One methionine gives this binding site its character. It sits in a strand of a Roadblock/LAMTOR2 domain-containing protein from Rotaria sordida, and in the starting model six residues of a small designed protein, the binder, touch it. The structures and binding outcomes discussed here all come from a structure prediction model; none has been measured.

Target sequence: MYIIYTGIPIRSNLDASLAQQYAALIKSLSDKARSTIRDIDPTNELIFFRMRTKKHEILVAPDKEYTMIVLQATDVS

Starting binder sequence: GRPRRTFIFPGPRGVLVLDEDDEEYLDELSPPAARLLRRILRLMRRLRADIDPNDEDASWARIARVFNRVLRENPEAFDQVAAELRAVRRRRAQ

Predicted complex (target, then binder):
Amino acid sequence: MYIIYTGIPIRSNLDASLAQQYAALIKSLSDKARSTIRDIDPTNELIFFRMRTKKHEILVAPDKEYTMIVLQATDVS
Amino acid sequence: GRPRRTFIFPGPRGVLVLDEDDEEYLDELSPPAARLLRRILRLMRRLRADIDPNDEDASWARIARVFNRVLRENPEAFDQVAAELRAVRRRRAQ
Repeated sequence: MYIIYTGIPIRSNLDASLAQQYAALIKSLSDKARSTIRDIDPTNELIFFRMRTKKHEILVAPDKEYTMIVLQATDVS
Repeated sequence: GRPRRTFIFPGPRGVLVLDEDDEEYLDELSPPAARLLRRILRLMRRLRADIDPNDEDASWARIARVFNRVLRENPEAFDQVAAELRAVRRRRAQ
């Protein structure tokens, strides 16, 4: 369990709890986004979305059984 | 200078969290967990090198499909890696 990269190391215990929170919340958002696309067009499918925040980009690739979530810093040149 | 990336894969029994540098944990895992983690880390390095900066979103979608296939083919090992990595990281944080 780990790690929001912002250039500052984060302890494992905090990382475990934080990653669980990200997993739960982003998965829920992703499921809703998938439903939205299917409701608009049942022949379509959400394959990827990106959220940019003040500190991070959150990259989300929904898929059949597993959702990939990537956290990366937004301030790297 | 490249930012580190953290990958999070929510699963039915837990969350698999990977850092691009997690290779150091391989010796602390059971053989099935180590095999899957090694495969995933190798894939991450190869696929990261193939990201097209002019079409980054398509690259990430392709990468996710590859990882999903590996995880789908190894569901028990996925749960095992997620649990064992969590335990290793907890030990090292103390």

That methionine is the target's Met68. The binder approaches it from two sides. Its first strand runs along the target strand holding Thr67 to Leu71, with backbone hydrogen bonds from Thr6 to Leu71 and from Ile8 to Ile69. Its second helix crosses Met68 and its neighbors Phe48, Leu59 and Val70, and ends near the target's Tyr66. At the near end of that helix, binder Glu56 and Asp57 form salt bridges with the target's Arg50. Each variant below is built on the best design so far, called the running best, which at first is the starting design.

Ala93, late in the binder's third helix, only grazes the target's Arg11 and Ser12. Does the A93R variant lose affinity for the target?

No, affinity is predicted to be preserved, and the starting design remains the running best. Arg93 finds no lasting contact, and the binder settles in a slightly different pose. A likely reason is that Arg11 is also positively charged, so a new arginine gains no attraction from it.

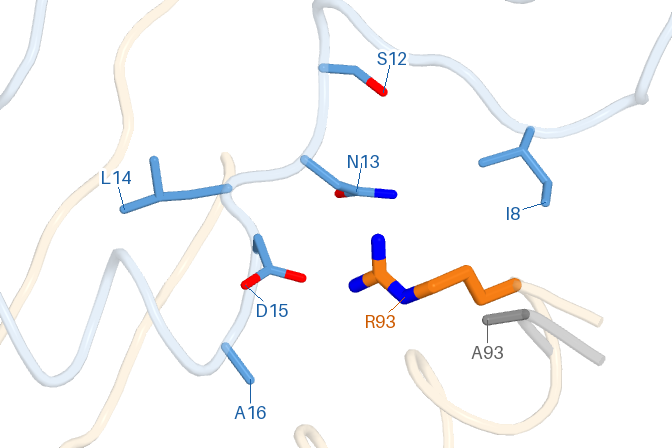
A93R, with the old side chain in gray, the new one in orange and target residues including Ser12 and Asn13 in blue. The close-ups each come from a single predicted structure, whose polar contacts are dashed; only those that persist from model to model count as bonds in the text.

Binder Glu56 forms a salt bridge with the target's Arg50, and Phe78, in the third helix, rests against Tyr66. What's the binding verdict on E56K/F78Y?

Indifferent: no real change is predicted, and the running best stands. Lys56 merely brushes Arg50, Val76 and Ser77, while Tyr78 stays against Tyr66. Lysine and arginine carry the same charge, so the salt bridge cannot form; the steady outcome suggests that this bridge is not decisive.

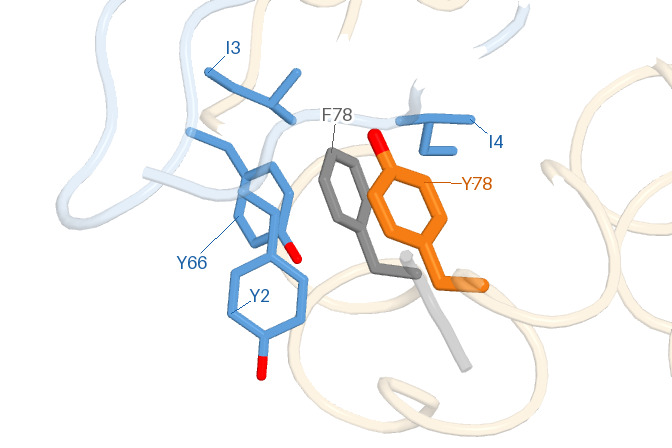
F78Y beside the target's Tyr66, with Tyr2, Ile3 and Ile4 also drawn.

Suppose Phe78 is replaced again, this time along with Arg90, a third-helix residue with no steady target contact. Does F78P/R90Y make the binder stick better to the target?

No, it is predicted to make binding worse, so the starting design is kept. The model gives no reliable placement for this variant, which leaves no new contacts to read. Proline lacks the aromatic ring that met Tyr66 and tends to disrupt helices, which may explain the drop, though R90Y could share the blame.

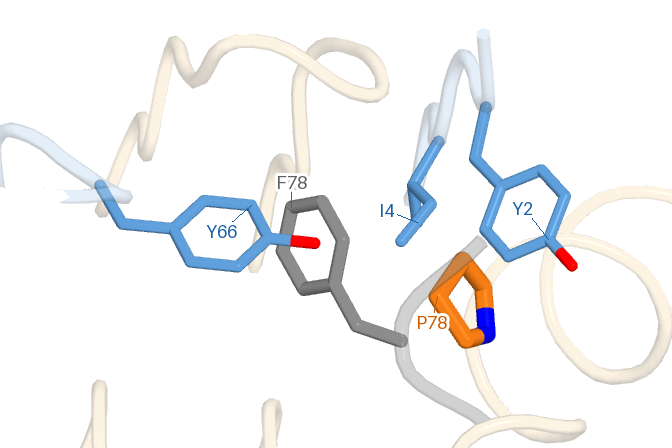
F78P, with the target's Tyr2, Ile4 and Tyr66.

Binder Arg5, in the first strand, lies on the target's Val70 and hydrogen-bonds to Gln72. In the second helix, Leu71 touches Tyr66 and Arg72 touches Glu65. Does the R5Q/L71H/R72Y variant lose affinity for the target?

No, affinity is predicted to hold, with no change to the running best. Gln5 keeps the hydrogen bond to Gln72, and His71 still meets Tyr66. Tyr72 leaves Glu65 for Tyr66, just as Phe78 loses its own contact there. One aromatic side chain may be standing in for another.

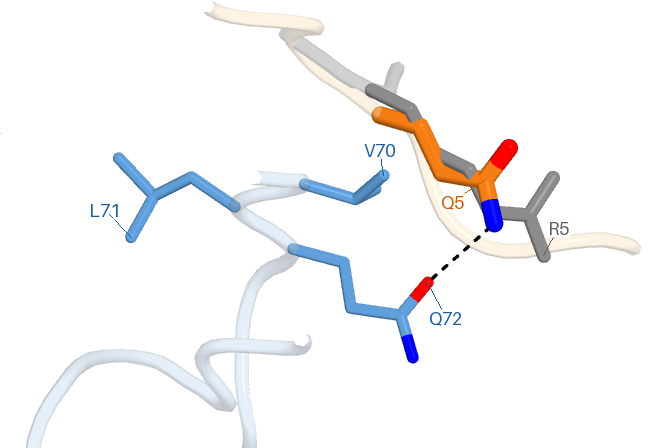
R5Q, with the target's Val70, Leu71 and Gln72.

Val15, in the binder's second strand, touches the target's Gln20 and Ala23; Phe78 covers Tyr66; Gly1 contacts nothing steadily. What's the binding verdict on G1R/V15N/F78M?

Indifferent: the prediction is about level, and the starting design stays in place. Asn15 hydrogen-bonds to Gln20 and still touches Ala23. Met78 remains against Tyr66, Arg1 stays idle, and Pro10 picks up a contact with Lys27. Methionine is also large and nonpolar, which probably lets it cover Tyr66 much as phenylalanine does.

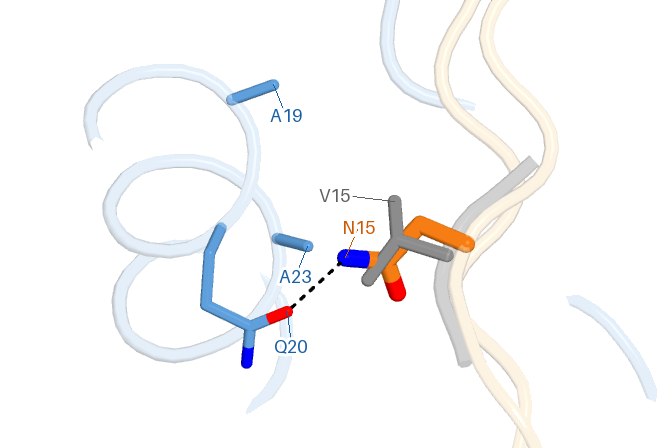
V15N, with the target's Ala19, Gln20 and Ala23.

In the second helix, binder Ile63 touches Met68, while Asn68 touches the target's Asp63 and Tyr66, its side chain hydrogen-bonding to the backbone of Tyr66. Would you expect I63L/N68S to make the binder stick better to the target?

No, binding is predicted to stay roughly where it was, and nothing is carried forward. The pose moves: Leu63 has no steady contact, and Ser68 hydrogen-bonds to Asp63 but no longer meets Tyr66. Serine is polar enough to bond with Asp63 but probably too short to reach the tyrosine as well.

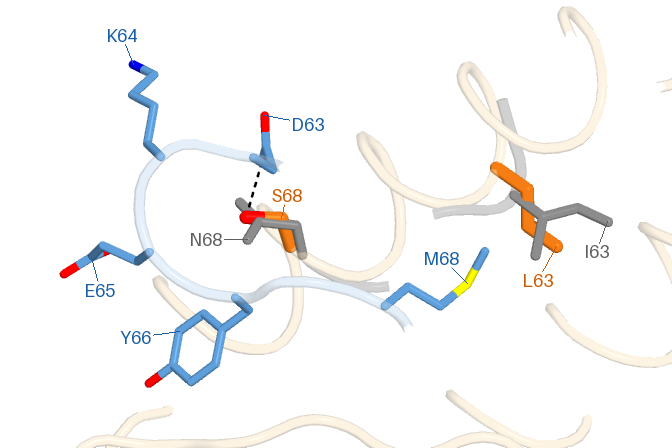
N68S and I63L, with target residues including Asp63, Tyr66 and Met68.

Arg4, in the loop just before the binder's first strand, makes only light contact with the target's Tyr5, Leu71 and Gln72. Does the R4I variant lose affinity for the target?

No, affinity is predicted to be preserved, leaving the running best as it was. Ile4 skims Leu71, Gln72 and Ala73 in a slightly shifted pose. With so little contact before or after, the side chain's charge probably matters little here.

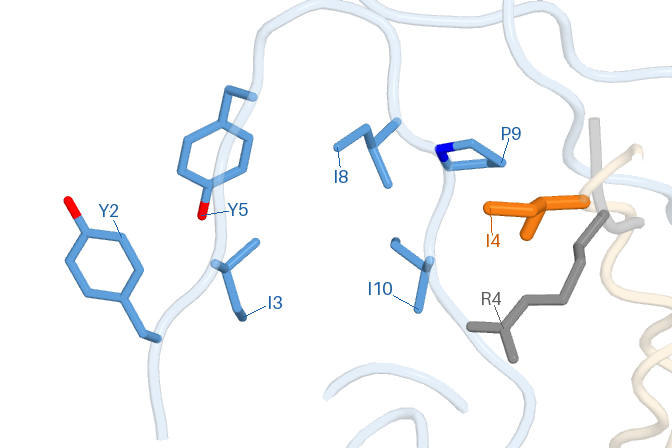
R4I, with target residues including Tyr5, Ile8 and Ile10.

Binder Trp60 spreads over the target's Phe48, Leu59, Met68 and Val70. Its neighbor Ala61 grazes Ile47 and Phe48, and Arg5 holds Val70 and Gln72. What's the binding verdict on R5K/W60P/A61F?

Unfavorable: weaker binding is predicted, and the starting design is kept. No dependable pose emerges, so the new contacts are unknown. Proline offers far less surface than tryptophan and fits poorly within a helix, a plausible cause, but the three substitutions cannot be told apart.

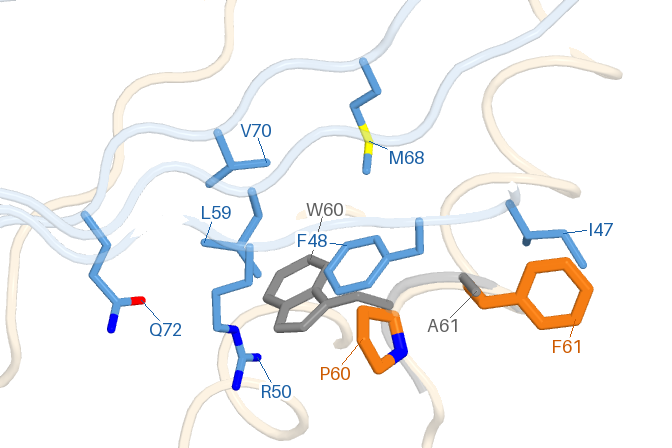
W60P and A61F, with target residues including Phe48, Leu59, Met68 and Val70.

Return to Arg4 and its light contacts with Tyr5, Leu71 and Gln72. Does R4K make the binder stick better to the target?

No, binding is predicted to stay about level, so the running best is unchanged. Lys4 brushes Asn13, Leu71, Gln72 and Ala73, again in a shifted pose. The positive charge is kept and the contact stays slight, which fits the flat result.

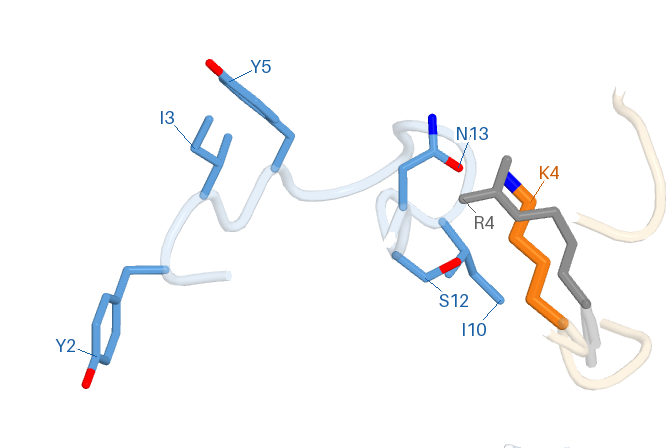
R4K, with target residues including Tyr5, Ser12 and Asn13.

Glu56 pairs with the target's Arg50, while Arg89 and Arg90, in the third helix, have no steady partners. Does the E56L/R89H/R90K variant lose affinity for the target?

Yes, affinity is predicted to be lost, and the starting design stands. The model is too uncertain to show new contacts. Leucine cannot form the salt bridge, but neither could lysine in E56K/F78Y, which held level. The contacts therefore don't explain this loss.

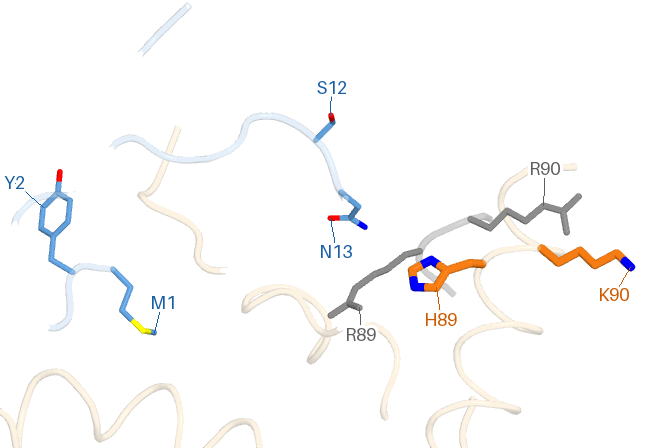
R89H and R90K, with the target's Met1, Tyr2, Ser12 and Asn13.

Here Trp60, with its broad contact over Phe48, Leu59, Met68 and Val70, changes together with Phe78, which covers Tyr66. What's the binding verdict on W60S/F78H?

Unfavorable: binding is predicted to weaken, and neither substitution is kept. Once more there is no trustworthy pose. Serine is small and polar, so it probably leaves much of the nonpolar surface around Met68 uncovered; how much F78H adds is unknown.

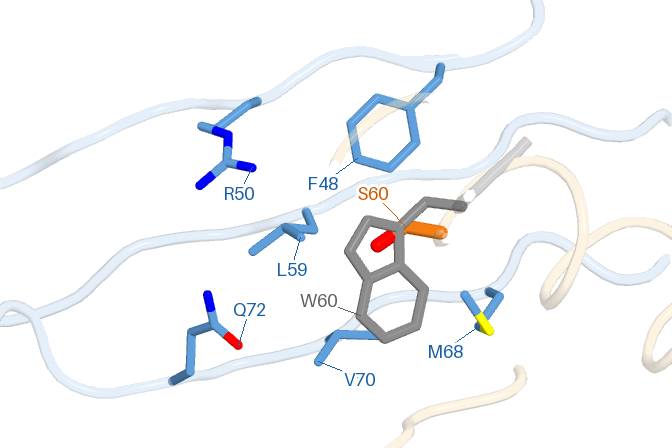
W60S, with target residues including Phe48, Leu59, Met68 and Val70.

Ile8, in the first strand, nestles among the target's Ala19, Ala23, Ile69 and Leu71, and its backbone hydrogen-bonds with that of Ile69. Ala93 grazes Arg11 and Ser12. Does I8L/A93V make the binder stick better to the target?

No, the predicted binding is about the same, and the starting design is still the running best. Leu8 keeps the backbone bond and every side-chain contact except Ala19, while Val93 just grazes Ile10. Leucine and isoleucine are equally greasy and similar in size, which likely accounts for the tie.

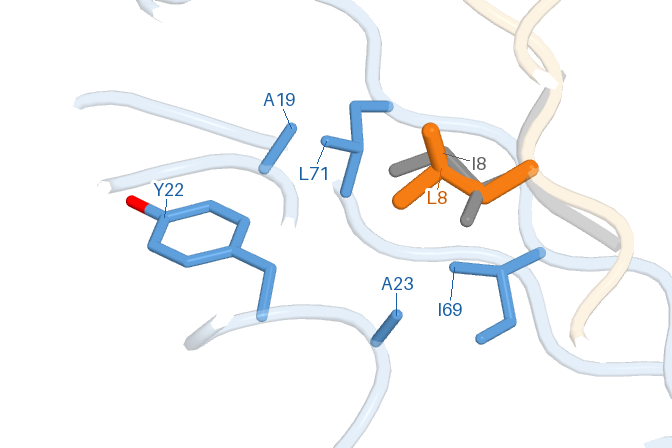
I8L, with target residues including Ala19, Ala23, Ile69 and Leu71.

Arg5 touches Val70 and hydrogen-bonds to Gln72; Asn68 touches Asp63 and Tyr66 and hydrogen-bonds to the backbone of Tyr66. Does the R5A/N68I variant lose affinity for the target?

No, it is predicted to gain affinity, and by a large margin, so it becomes the running best. Ala5 touches only Gln72. Ile68 still meets Asp63 and Tyr66, both hydrogen bonds are gone, and Arg72 leaves Glu65 as the pose shifts. Nonpolar isoleucine may suit the ring of Tyr66 better than asparagine did, but the two substitutions are not separated.

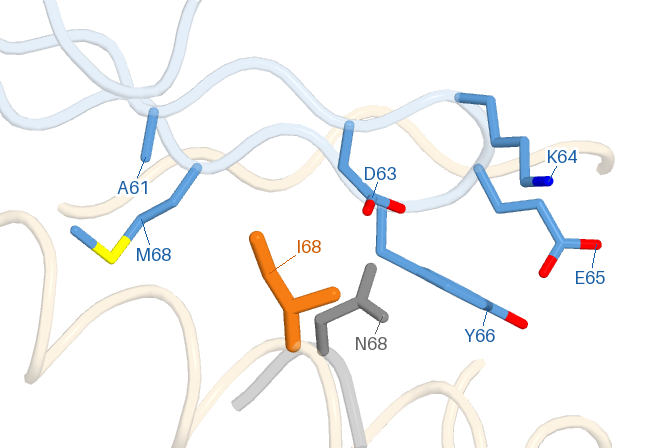
N68I, with target residues including Asp63, Tyr66 and Met68.

With Ala5 and Ile68 now in place, consider Ala64, a small second-helix residue resting on Met68, and Arg90, which has no steady contact. What's the binding verdict on A64K/R90S?

Unfavorable: much weaker binding is predicted, and R5A/N68I remains the running best. Lys64 touches Ala61 and Met68, and its side chain hydrogen-bonds to the backbone of Pro62. Ile63 gains Met68, but Trp60 loses it, and Arg72 loses Tyr66. A long, charged side chain where a small one sat may push its neighbors off the target.

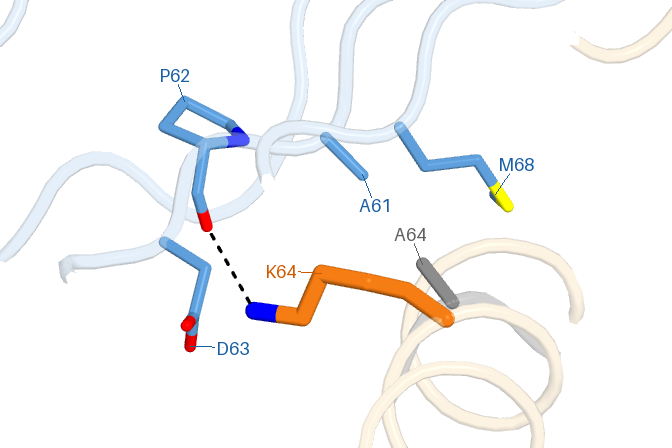
A64K, with the target's Ala61, Pro62, Asp63 and Met68.

Pro10, in the first strand, touches the target's Ala23, Lys27, Thr67 and Ile69. Does P10V make the binder stick better to the target?

Yes, it is predicted to improve binding, and P10V joins R5A/N68I in the running best. Val10 keeps Ala23 and Lys27 and gains a backbone hydrogen bond with Thr67, although Phe7 loses Met68 and Ile8 loses Ala23. Proline's ring limits backbone hydrogen bonding, so valine probably lets the strand pairing extend. As the only substitution, it earns the credit.

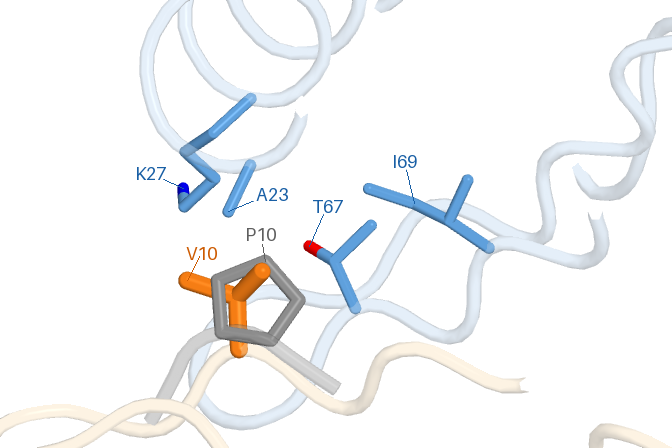
P10V, with the target's Ala23, Lys27, Thr67 and Ile69.

Trp60 is on Phe48, Leu59, Met68 and Val70. Leu47, in the first helix, and Glu24, in a loop, have no steady target contact. Does the E24P/L47F/W60Q variant lose affinity for the target?

No, it is predicted to gain affinity, and all three substitutions are carried forward. Phe47 now covers Leu59, Met68 and Val70, while Gln60 keeps Phe48 and hydrogen-bonds to Arg50. Phe7 regains Met68, Glu56 loses its salt bridge, and Pro24 touches nothing steadily. Phe47 probably takes over the nonpolar surface that tryptophan gave up, though the three shares cannot be divided.

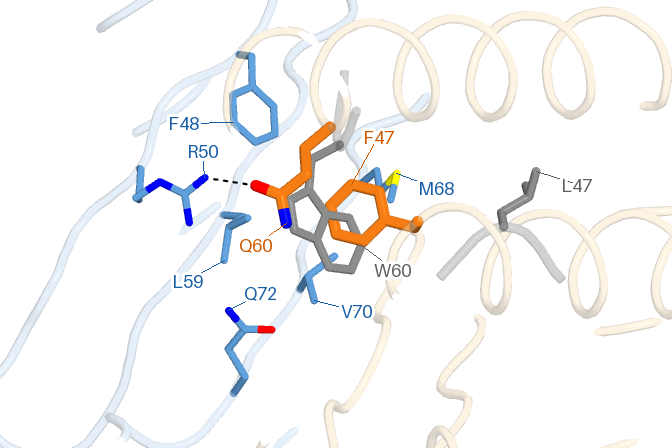
W60Q and L47F, with target residues including Phe48, Arg50, Met68 and Val70.

Thr6 touches the target's Leu14 and shares a backbone hydrogen bond with Leu71. Phe7 covers Met68 and Val70, and the new Phe47 covers Leu59, Met68 and Val70. What's the binding verdict on T6H/F7L/F47V?

Unfavorable: weaker binding is predicted, so the running best is kept. His6 retains the backbone bond to Leu71 and adds a side-chain hydrogen bond to the backbone of Leu14. Leu7, however, keeps only Met68, and Val47 barely skims Ile4. Two aromatic side chains give way to smaller ones, which probably uncovers the Met68 and Val70 surface; T6H is not tested alone.

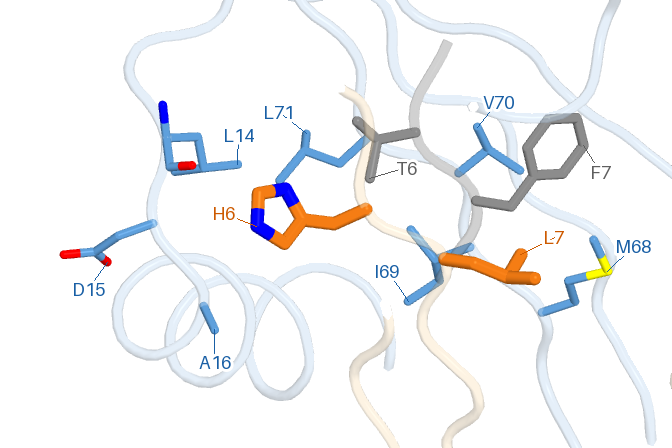
T6H and F7L, with target residues including Leu14, Met68, Val70 and Leu71.

The overall best is therefore the design carrying R5A/P10V/E24P/L47F/W60Q/N68I, predicted to bind far better than the starting one.

Final binder sequence: GRPRATFIFVGPRGVLVLDEDDEPYLDELSPPAARLLRRILRLMRRFRADIDPNDEDASQARIARVFIRVLRENPEAFDQVAAELRAVRRRRAQ

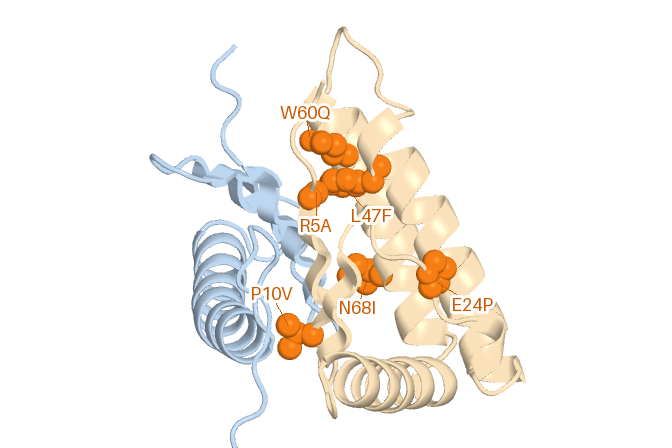
The whole final complex, with the target in pale blue, the binder in pale orange and the side chains that differ from the start as orange spheres.

What, then, does this target want from a binder? The predictions favor a first strand that pairs closely with the target's Thr67 to Leu71. Thr6, Ile8 and Val10 supply the backbone hydrogen bonds, and valine at 10 is the clearest single gain. Leucine also serves at 8.

Around Met68, Leu59 and Val70, they favor broad, nonpolar cover. Phe7, Phe9, Phe47 and Phe67 provide it in the final model, with small Ala64 fitted between helix and target; the lysine tried at 64 came with a severe predicted loss. Position 60 depends on its surroundings: glutamine appears in a winning design where Phe47 covers the patch, while proline and serine appear only in weaker ones without Phe47.

Near Tyr66, isoleucine at 68 looks promising, though it arrived with R5A. At 78, phenylalanine, tyrosine and methionine all keep contact with Tyr66, whereas proline and histidine occur only in variants predicted to be weaker. For Arg50, an acidic Asp57 and a polar Gln60 suffice in the final model, even without Glu56's salt bridge.

Positions 4 and 93 tolerate the changes tried and offer little return. The main things to avoid are a long charged side chain at 64, shrinking the aromatic cover over Met68, and proline within the contacting helices, with the last two still resting on combined substitutions.